The surface this binder covers on the endoribonuclease YbeY from Tissierellia runs from a helix and its adjoining loop, across several strands, to a second group of helices. It mixes aromatic and aliphatic side chains with many charged ones.

The target sequence, which may be one domain of the protein, is: MKNNLDRKIRGNKTFYFDKFELSISTGTQFLCVDDLYSLKKVIEKTLRVVDFRYYTQISLSIVTPGEIRDLNNRFRGIDRVTDVLSFPLDMETGILGDVVICKKVCTRQAKLYGNSFQRELMYLTCHSILHLMGYDHMNKRDKRIMRDLEKKVMREI

The starting design is a 65-residue minibinder: MILTAEEFAAAARELLQSNGGNGFPLEFLRRLLRFALTRDRPFEVYASTDDRDDDDRERRRRRWR

Modelled complex:
């Protein structure tokens, strides 16, 4: 049994799951089907850990270093590449928001931390979804709370 | 940084114009613009910090001896 893991996700595609829908945009890049399965797992667990009970829409975009630098500069005033940006939209209408991940930075960080690409992708996605839900890190205590939630999500995943 | 709805819309519109559709998801930018035009309130975008706790860093250091 092979080839299901060889499939690529390219362009714009929407996947419908029990508790959420996930729209993925890759531009000229791609994700593997295995990456989609990892995203499904981490989103489900994040929603469960924080007891989020509403059906919701999440969008995820894979971008280049130049693209995420441009987004970071225009929306945050910081002209630097980053790994992920989080765009909260409108939870009241069922639209949690947008996760924007730089695939090249994700790959580099996976190596730095000794993680697989999929584990790093899951971590960045979890981190971003917590931001979309309004978790923040204004001080050390809030940082610790968010970090503890991230660790709970990522444990045994 | 907190952006007004107008500033948010302008940023999205500028990116739509300069990217031409290749490589950058137009639906993402159109979604941001639609949201900014329908909700007249401030917007804030978040990034990851590059820092993780010392446990992750300490484990990496032991591997890189």
């Amino acid at each position: 049994m092979k080839n299901n893991l060889d499939r690529k996700i390219r362009g714009n595609k929407t996947f419908y799951f029990d508790k959420f829908e996930l729209s993925i945009s890759t531009g000229t890049q791609f994700l593997c089907v295995d990456d989609l399965y990892s995203l499904k797992k981490v989103i489900e667990k994040t929603l469960r850990v924080v007891d989020f009970r509403y059906y919701t829409q999440i969008s995820l975009s894979i971008v280049t270093p130049g693209e995420i630098r441009d987004l970071n500069n225009r929306f945050r005033g910081i002209d630097r590449v980053t790994d992920v940006l989080s765009f909260p939209l409108d939870m009241e209408t069922g639209i949690l928001g947008d996760v924007v991940i730089c695939k090249k930075v994700c790959t580099r960080q996976a190596k730095l931390y000794g993680n697989s690409f999929q584990r790093e992708l899951m971590y960045l996605t979890c981190h971003s979804i917590l931001h979309l839900m309004g978790y923040d890190h204004m001080n050390k205590r809030d940082k610790r709370i968010m970090r503890d939630l991230e660790k709970k999500v990522m444990r045994e995943i | 940084m907190i952006l007004t709805a107008e500033e948010f819309a302008a940023a999205a519109r500028e990116l739509l114009q300069s990217n031409g559709g290749n490589g950058f998801p137009l639906e993402f930018l159109r979604r941001l613009l639609r949201f900014a035009l329908t909700r007249d309130r401030p917007f804030e975008v978040y990034a990851s910090t590059d820092d993780r706790d010392d446990d992750d860093r300490e484990r990496r250091r032991r591997r890189w001896r």

Every structure and outcome here is a computed view of the interface, and none is a laboratory measurement. Each mutant carries one or two swaps in the binder and is compared with the reference, the best design so far.

## Positions 39 and 64

If the starting design acquires arginine 39 to leucine and tryptophan 64 to phenylalanine, which way does binding move? Upward, the prediction says, and this mutant becomes the reference.

Loop residue Arg39 gives up salt bridges to the target's Asp90 and Glu92, and Leu39 finds no lasting partner. Position 64, in helix 4, has none before or after. Elsewhere, binder Phe8 moves from target Phe87 to Leu89, binder Leu15 gains target Leu71, and binder Asn19 hydrogen-bonds to target Asp70. The benefit may come from this resettling, but neither swap can claim it alone.

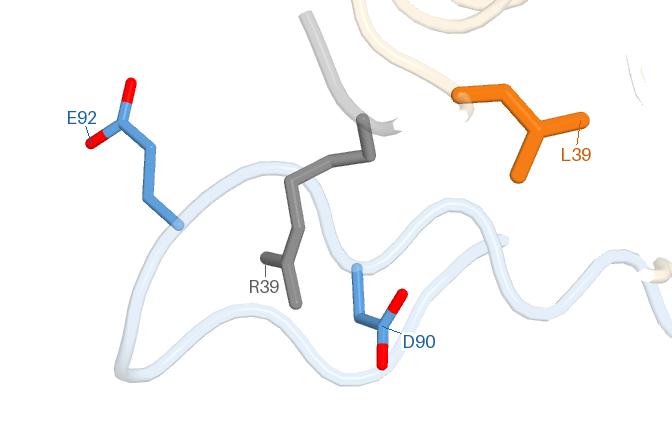
Arginine 39 to leucine beside target Asp90 and Glu92, with the old side chain gray, the new one orange and target residues blue. These views use one predicted model apiece and draw its polar contacts as dashes; the text follows the consensus of the predictions, so the two can differ.

## Positions 14 and 41

Compared with the reference, does a mutant with glutamate 14 to lysine and arginine 41 to tyrosine bind better? No, predicted binding declines.

Glu14 in helix 1 pairs with the target's Arg74, which the like-charged lysine only grazes. In the binder's loop, Tyr41 offers target Asp90 a hydrogen bond where Arg41 makes a salt bridge. Either lost charge pair could contribute, as could repulsion from the lysine.

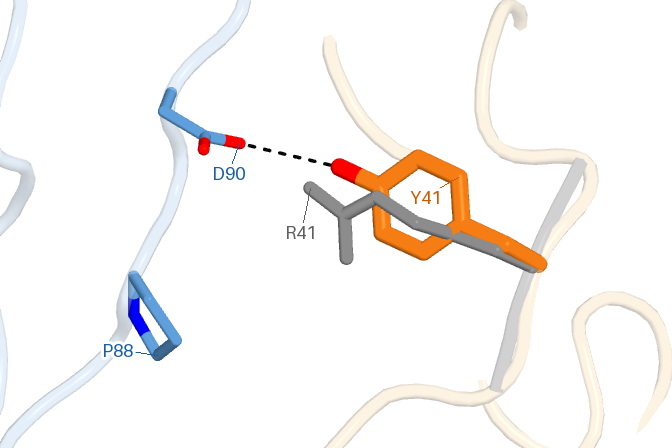
Arginine 41 to tyrosine, with target Pro88 and Asp90.

## Positions 15 and 51

Are leucine 15 to proline and aspartate 51 to histidine harmful or helpful to the complex? Very harmful, as modelled.

Leu15 rests on the target's Leu71 and Arg74, whereas Pro15 makes only a backbone hydrogen bond to Arg74. Position 51 stays against target Lys143. Proline tends to disrupt helices, so damage to helix 1 is the likelier cause, though the pairing leaves that unproven.

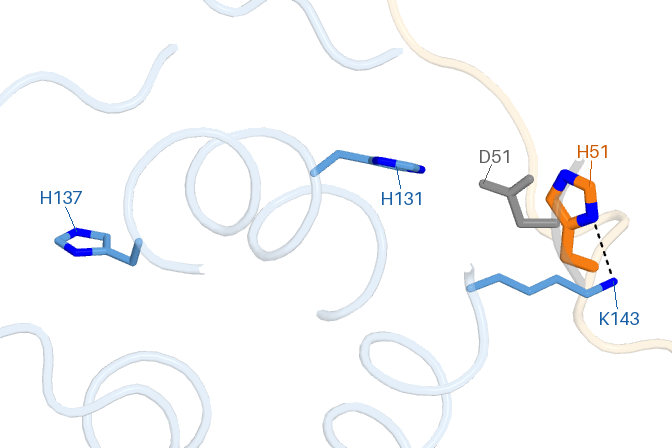
Aspartate 51 to histidine, with target His131, His137 and Lys143.

## Position 35

Suppose the reference takes on phenylalanine 35 to asparagine: where does binding go? It is expected to go down.

From helix 3, Phe35 covers the target's Leu89 and Met91, while asparagine reaches only Leu89. Nearby, binder Leu32 also loses target Leu89. A small polar amide is probably a poor substitute for a ring on this greasy patch.

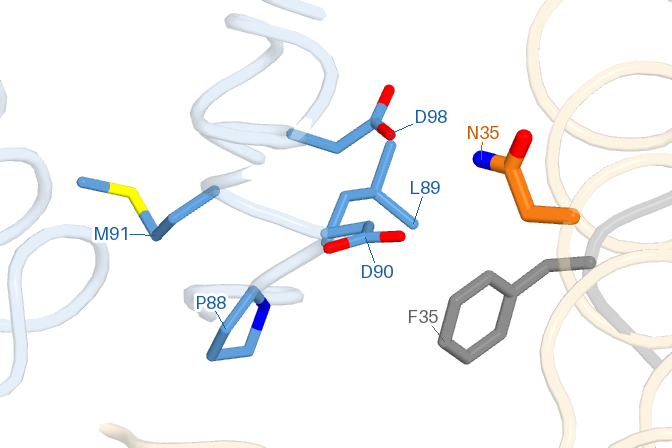
Phenylalanine 35 to asparagine, with target residues including Leu89, Asp90 and Met91.

## Positions 25 and 47

Does binding improve with proline 25 to arginine and alanine 47 to lysine? No, it falls sharply in the prediction.

Both sit in binder loops. Arg25 trades proline's packing on target Ser61 and Val63 for a salt bridge with Glu67. Lys47 keeps target Arg76 and reaches His137, but loses a backbone hydrogen bond to His127. The new charge pair apparently cannot repay the lost fit of compact residues.

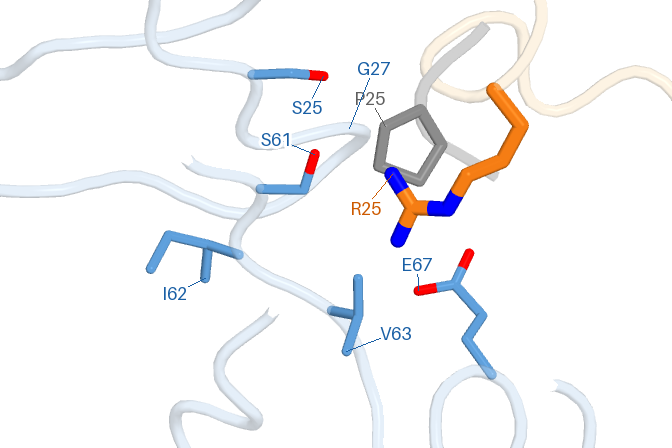
Proline 25 to arginine, with target residues including Ser61, Val63 and Glu67.

## Positions 35 and 64

Do phenylalanine 35 to tryptophan and phenylalanine 64 to tyrosine help or harm the complex? They harm it, by a wide computed margin.

Like asparagine, Trp35 keeps the target's Leu89 and loses Met91, while Tyr64 has no stable contact. Binder Leu15 also slips from target Leu71 to Phe75. Since both a smaller and a larger residue miss Met91, the patch may prefer phenylalanine's shape, although a cost from Tyr64 cannot be excluded.

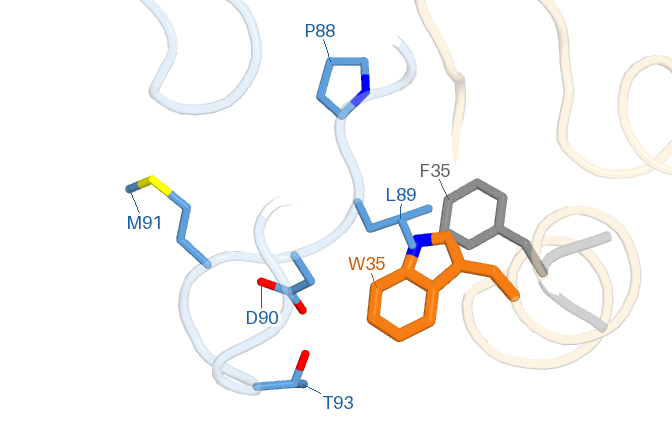
Phenylalanine 35 to tryptophan, with target residues including Leu89, Met91 and Thr93.

## Position 24

Which direction would binding take after phenylalanine 24 to valine? Upward, by prediction, and the swap is carried forward in a new reference.

This loop residue lies against the target's Glu67 and Leu71 in both forms. A backbone hydrogen bond to Glu67 disappears, as does the bond from binder Asn19 to target Asp70. A compact side chain may let the loop settle more easily, but the contacts themselves do not explain the gain.

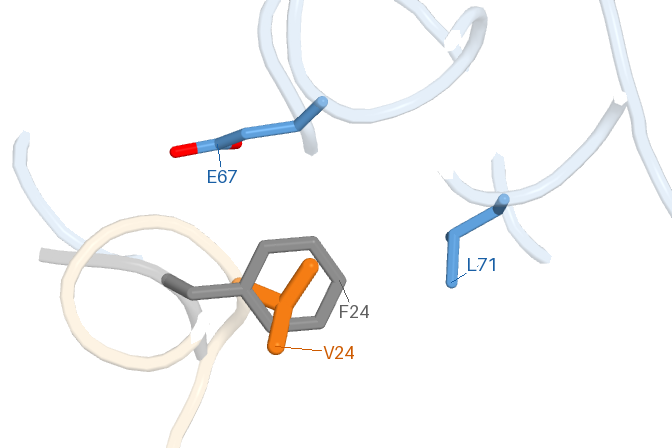
Phenylalanine 24 to valine, with target Glu67 and Leu71.

## Positions 11 and 44

Is the mutant with alanine 11 to arginine and glutamate 44 to glutamine an improvement? No, modelled binding is on a par, and the reference stays.

Arg11 in helix 1 preserves alanine's contact with target Phe75 and adds a hydrogen bond to the backbone of Arg74. Loop position 44 only brushes target Ser86 and Pro88 either way. Binder Phe8 loses target Leu89, so that loss need not be costly in itself.

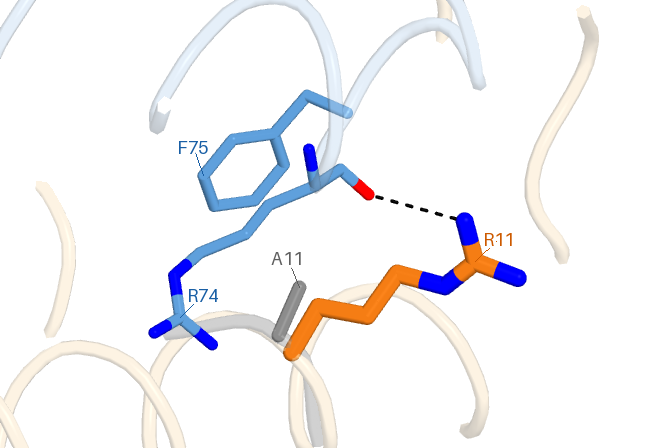
Alanine 11 to arginine, with target Arg74 and Phe75.

## Positions 8 and 60

Is it harmful or helpful to combine phenylalanine 8 to leucine with arginine 60 to lysine? Strongly harmful, according to the prediction.

Phe8 in helix 1 spans the target's Phe75 and Leu89, but leucine touches only Phe75. Binder Arg31 also loses packing against target Ser59 and Met91. Position 60 holds no lasting contact in either form, so the missing ring is the more plausible cause, perhaps because it also supports its neighbours.

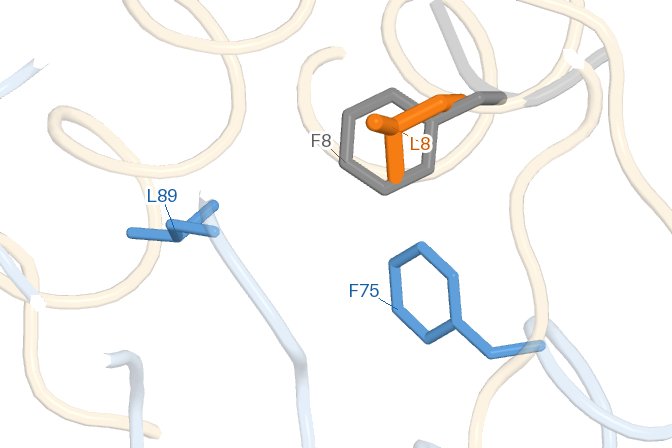
Phenylalanine 8 to leucine, with target Phe75 and Leu89.

## Positions 25 and 46

If the reference acquires proline 25 to isoleucine and tyrosine 46 to tryptophan, how does binding move? Steeply downward, as computed.

In this reference, Pro25 lies on the target's Ser25 and Gly27; isoleucine meets Glu67 instead. Trp46 retains the loop's backbone pairing with target Ser86 and its contact with His131, but exchanges Lys140 for Asp136 and Met138. The binder shifts on the surface, and its Val24 leaves target Glu67 and Leu71. Either swap could drive that movement.

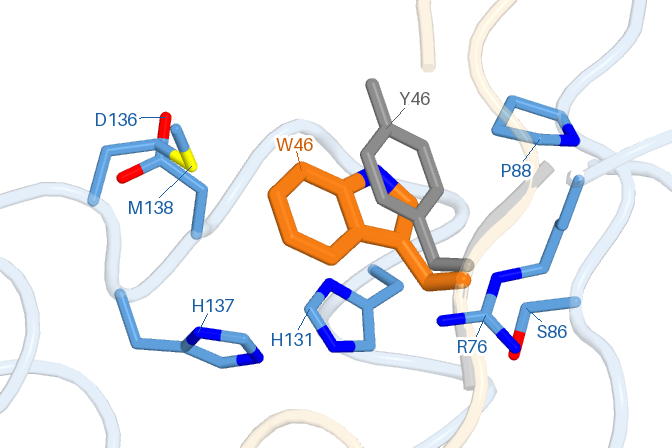
Tyrosine 46 to tryptophan, with target residues including Ser86, His131, Asp136 and Met138.

## Position 28

Does the phenylalanine 28 to leucine mutant bind better than the reference? No, the two are predicted to be about level.

Phe28 in helix 3 touches the target's Leu71, Phe87, Asp98 and Val100, and leucine keeps only Asp98 and Val100. A smaller hydrophobic residue seems sufficient here, a reminder that a well-connected ring can still be replaceable.

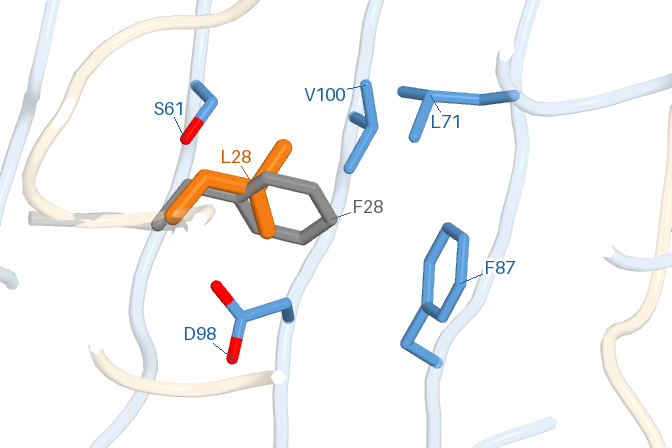
Phenylalanine 28 to leucine, with target Ser61, Leu71, Phe87, Asp98 and Val100.

## Position 59

Does arginine 59 to aspartate hurt or help? Neither; the modelled effect is roughly neutral.

Arg59 in helix 4 sits near the target's Lys151, another positive charge. Aspartate removes that mismatch but forms no stable contact of its own. Water may screen the repulsion enough that there is little to gain.

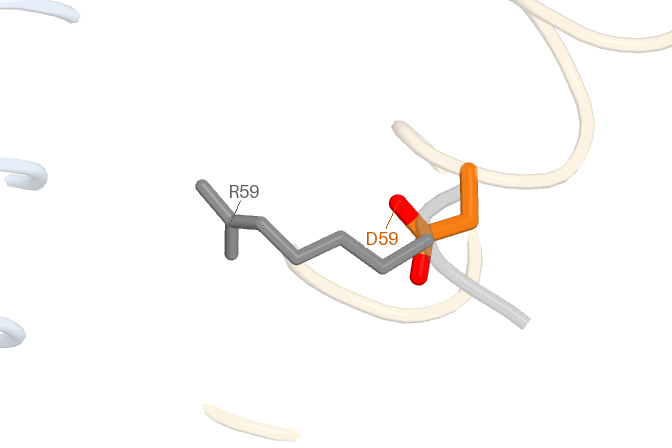
Arginine 59 to aspartate, with the old binder overlaid on the new pose and no target residue near enough to draw.

## Position 11

Where would alanine 11 to valine send binding? Far downward, the prediction suggests.

Val11 keeps target Phe75 and adds Arg74, yet the binder's Leu15 and Val24 both lose target Leu71. Size alone is an unlikely reason, since the mutant carrying arginine here holds level. Valine branches right beside the backbone, which may crowd the interface or strain helix 1 where a flexible arginine can bend away.

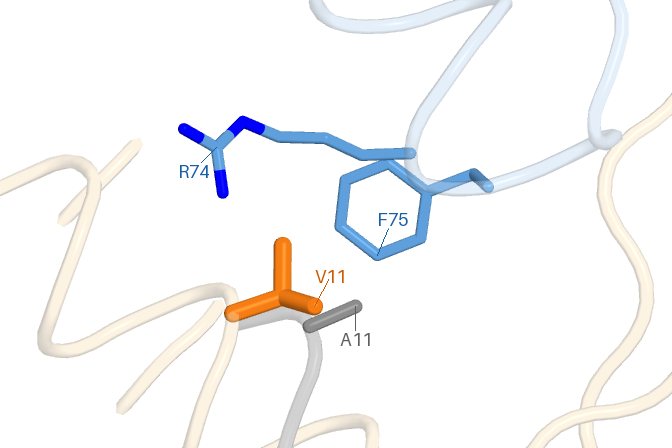
Alanine 11 to valine, with target Arg74 and Phe75.

## Position 14

Is binding stronger with glutamate 14 to aspartate? No, it is expected to stay much the same.

Aspartate is one carbon shorter, and the salt bridge to the target's Arg74 dwindles to a glancing contact. That bridge therefore looks dispensable. The earlier decline with Lys14 may owe more to charge reversal or to the accompanying swap at position 41.

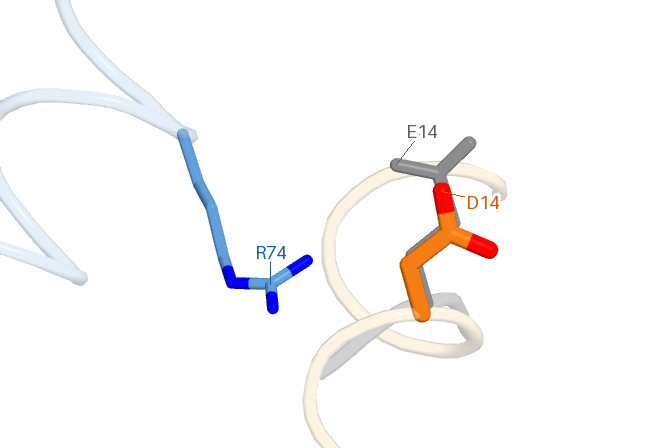
Glutamate 14 to aspartate, with target Arg74.

## Position 1

Is methionine 1 to tyrosine helpful or harmful to the complex? Markedly harmful, as modelled.

At the binder's tip, Met1 lies on the target's Arg76 and Gly77, while tyrosine settles on Phe75 and Arg76. Binder Phe8 moves from target Leu89 to Phe87, and binder Leu15 from target Leu71 to Phe75. An extra ring at the already busy Phe75 may disturb the seating of helix 1.

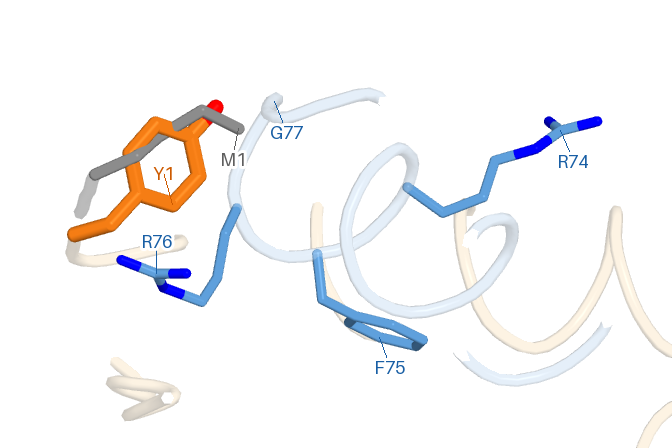
Methionine 1 to tyrosine, with target Arg74, Phe75, Arg76 and Gly77.

## Position 63

Should the reference acquire arginine 63 to glycine, which way would binding move? Probably nowhere; the prediction stays flat.

Neither residue holds on to the target, and a new hydrogen bond from binder Thr49 to target His137 brings no evident benefit. Glycine can loosen a helix, but that may matter little so near the end of the chain.

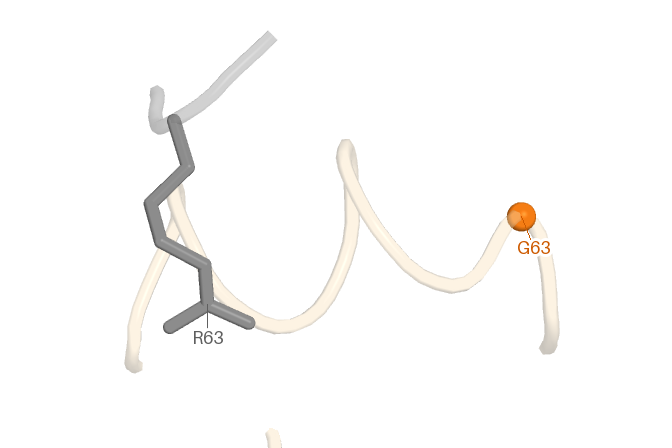
Arginine 63 to glycine, with the old binder overlaid on the new pose and no target residue within drawing range.

## Position 31

Set against the reference, does arginine 31 to leucine improve binding? No, predicted binding drops severely.

From helix 3, Arg31 forms a salt bridge with the target's Asp98, hydrogen-bonds to Ser59 and leans on Met91. The mutant cannot be placed on the target reliably, so its contacts are unknown. Leucine's side chain can supply neither polar interaction, which suggests that arginine acts as an anchor.

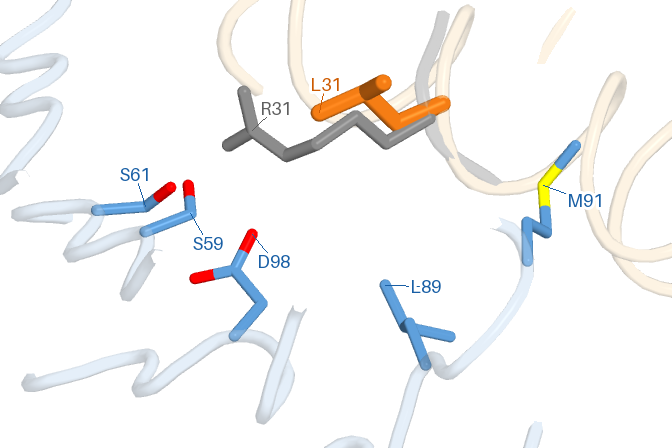
Arginine 31 to leucine, with target residues including Ser59, Met91 and Asp98.

## Positions 19 and 46

Are asparagine 19 to tyrosine and tyrosine 46 to tryptophan good or bad for the complex? Very bad, in the computed comparison.

Position 19 in helix 2 has no persistent target contact with either residue. Trp46 again leaves target Lys140 for Asp136 and Met138 while keeping Ser86 and His131. Its presence in two large declines casts suspicion on the bulkier ring, though it appears alone in neither.

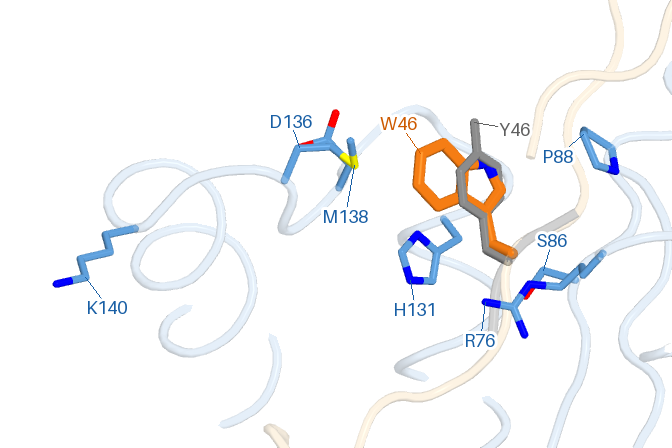
Tyrosine 46 to tryptophan, with target residues including His131, Asp136, Met138 and Lys140.

## Position 51

What direction does binding take with aspartate 51 to asparagine? It is predicted to hold steady.

This helix 4 residue moves from the target's Lys143 to His127, and binder Asp55 loses its salt bridge to target Arg147. Neither that bridge nor the charge at position 51 appears essential.

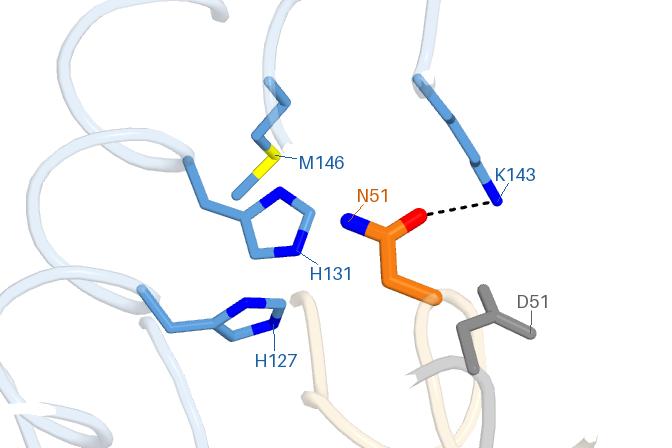
Aspartate 51 to asparagine, with target His127, His131, Lys143 and Met146.

## What the target wants

The best design carries arginine 39 to leucine, tryptophan 64 to phenylalanine and phenylalanine 24 to valine. It is predicted to bind far better than the start, with a confidently modelled interface.

Its sequence is: MILTAEEFAAAARELLQSNGGNGVPLEFLRRLLRFALTLDRPFEVYASTDDRDDDDRERRRRRFR

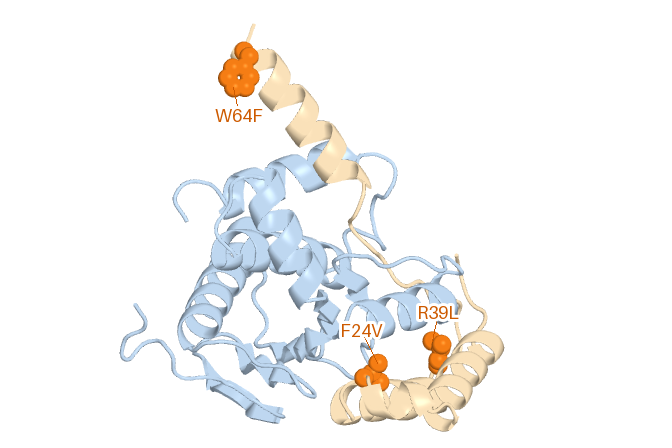
The whole final complex, with the target pale blue, the binder pale orange and the side chains that differ from the start as orange spheres.

The predictions favor closely fitted hydrophobic cover over the target's Leu71, Phe75, Phe87, Leu89 and Met91. On the binder, that means phenylalanine at 8 and 35, leucine at 15, valine over phenylalanine at 24, and either phenylalanine or leucine at 28. Binder Leu32, Phe43 and Val45 share this surface but are untested.

They also favor the binder's Arg31 facing target Asp98 and Ser59, and methionine over tyrosine at binder position 1. Binder Pro25 and Tyr46, whose backbone pairs with target Ser86, look worth keeping, although the evidence for them, as for Phe8 and Leu15, comes from paired swaps.

The charge changes at binder positions 51, 59 and 63 make little predicted difference when tried alone. What the predictions disfavor is proline within helix 1, branching beside the backbone at 11, a small polar residue at 35, leucine in place of the arginine at 31 and, more tentatively, tryptophan at 35 or 46.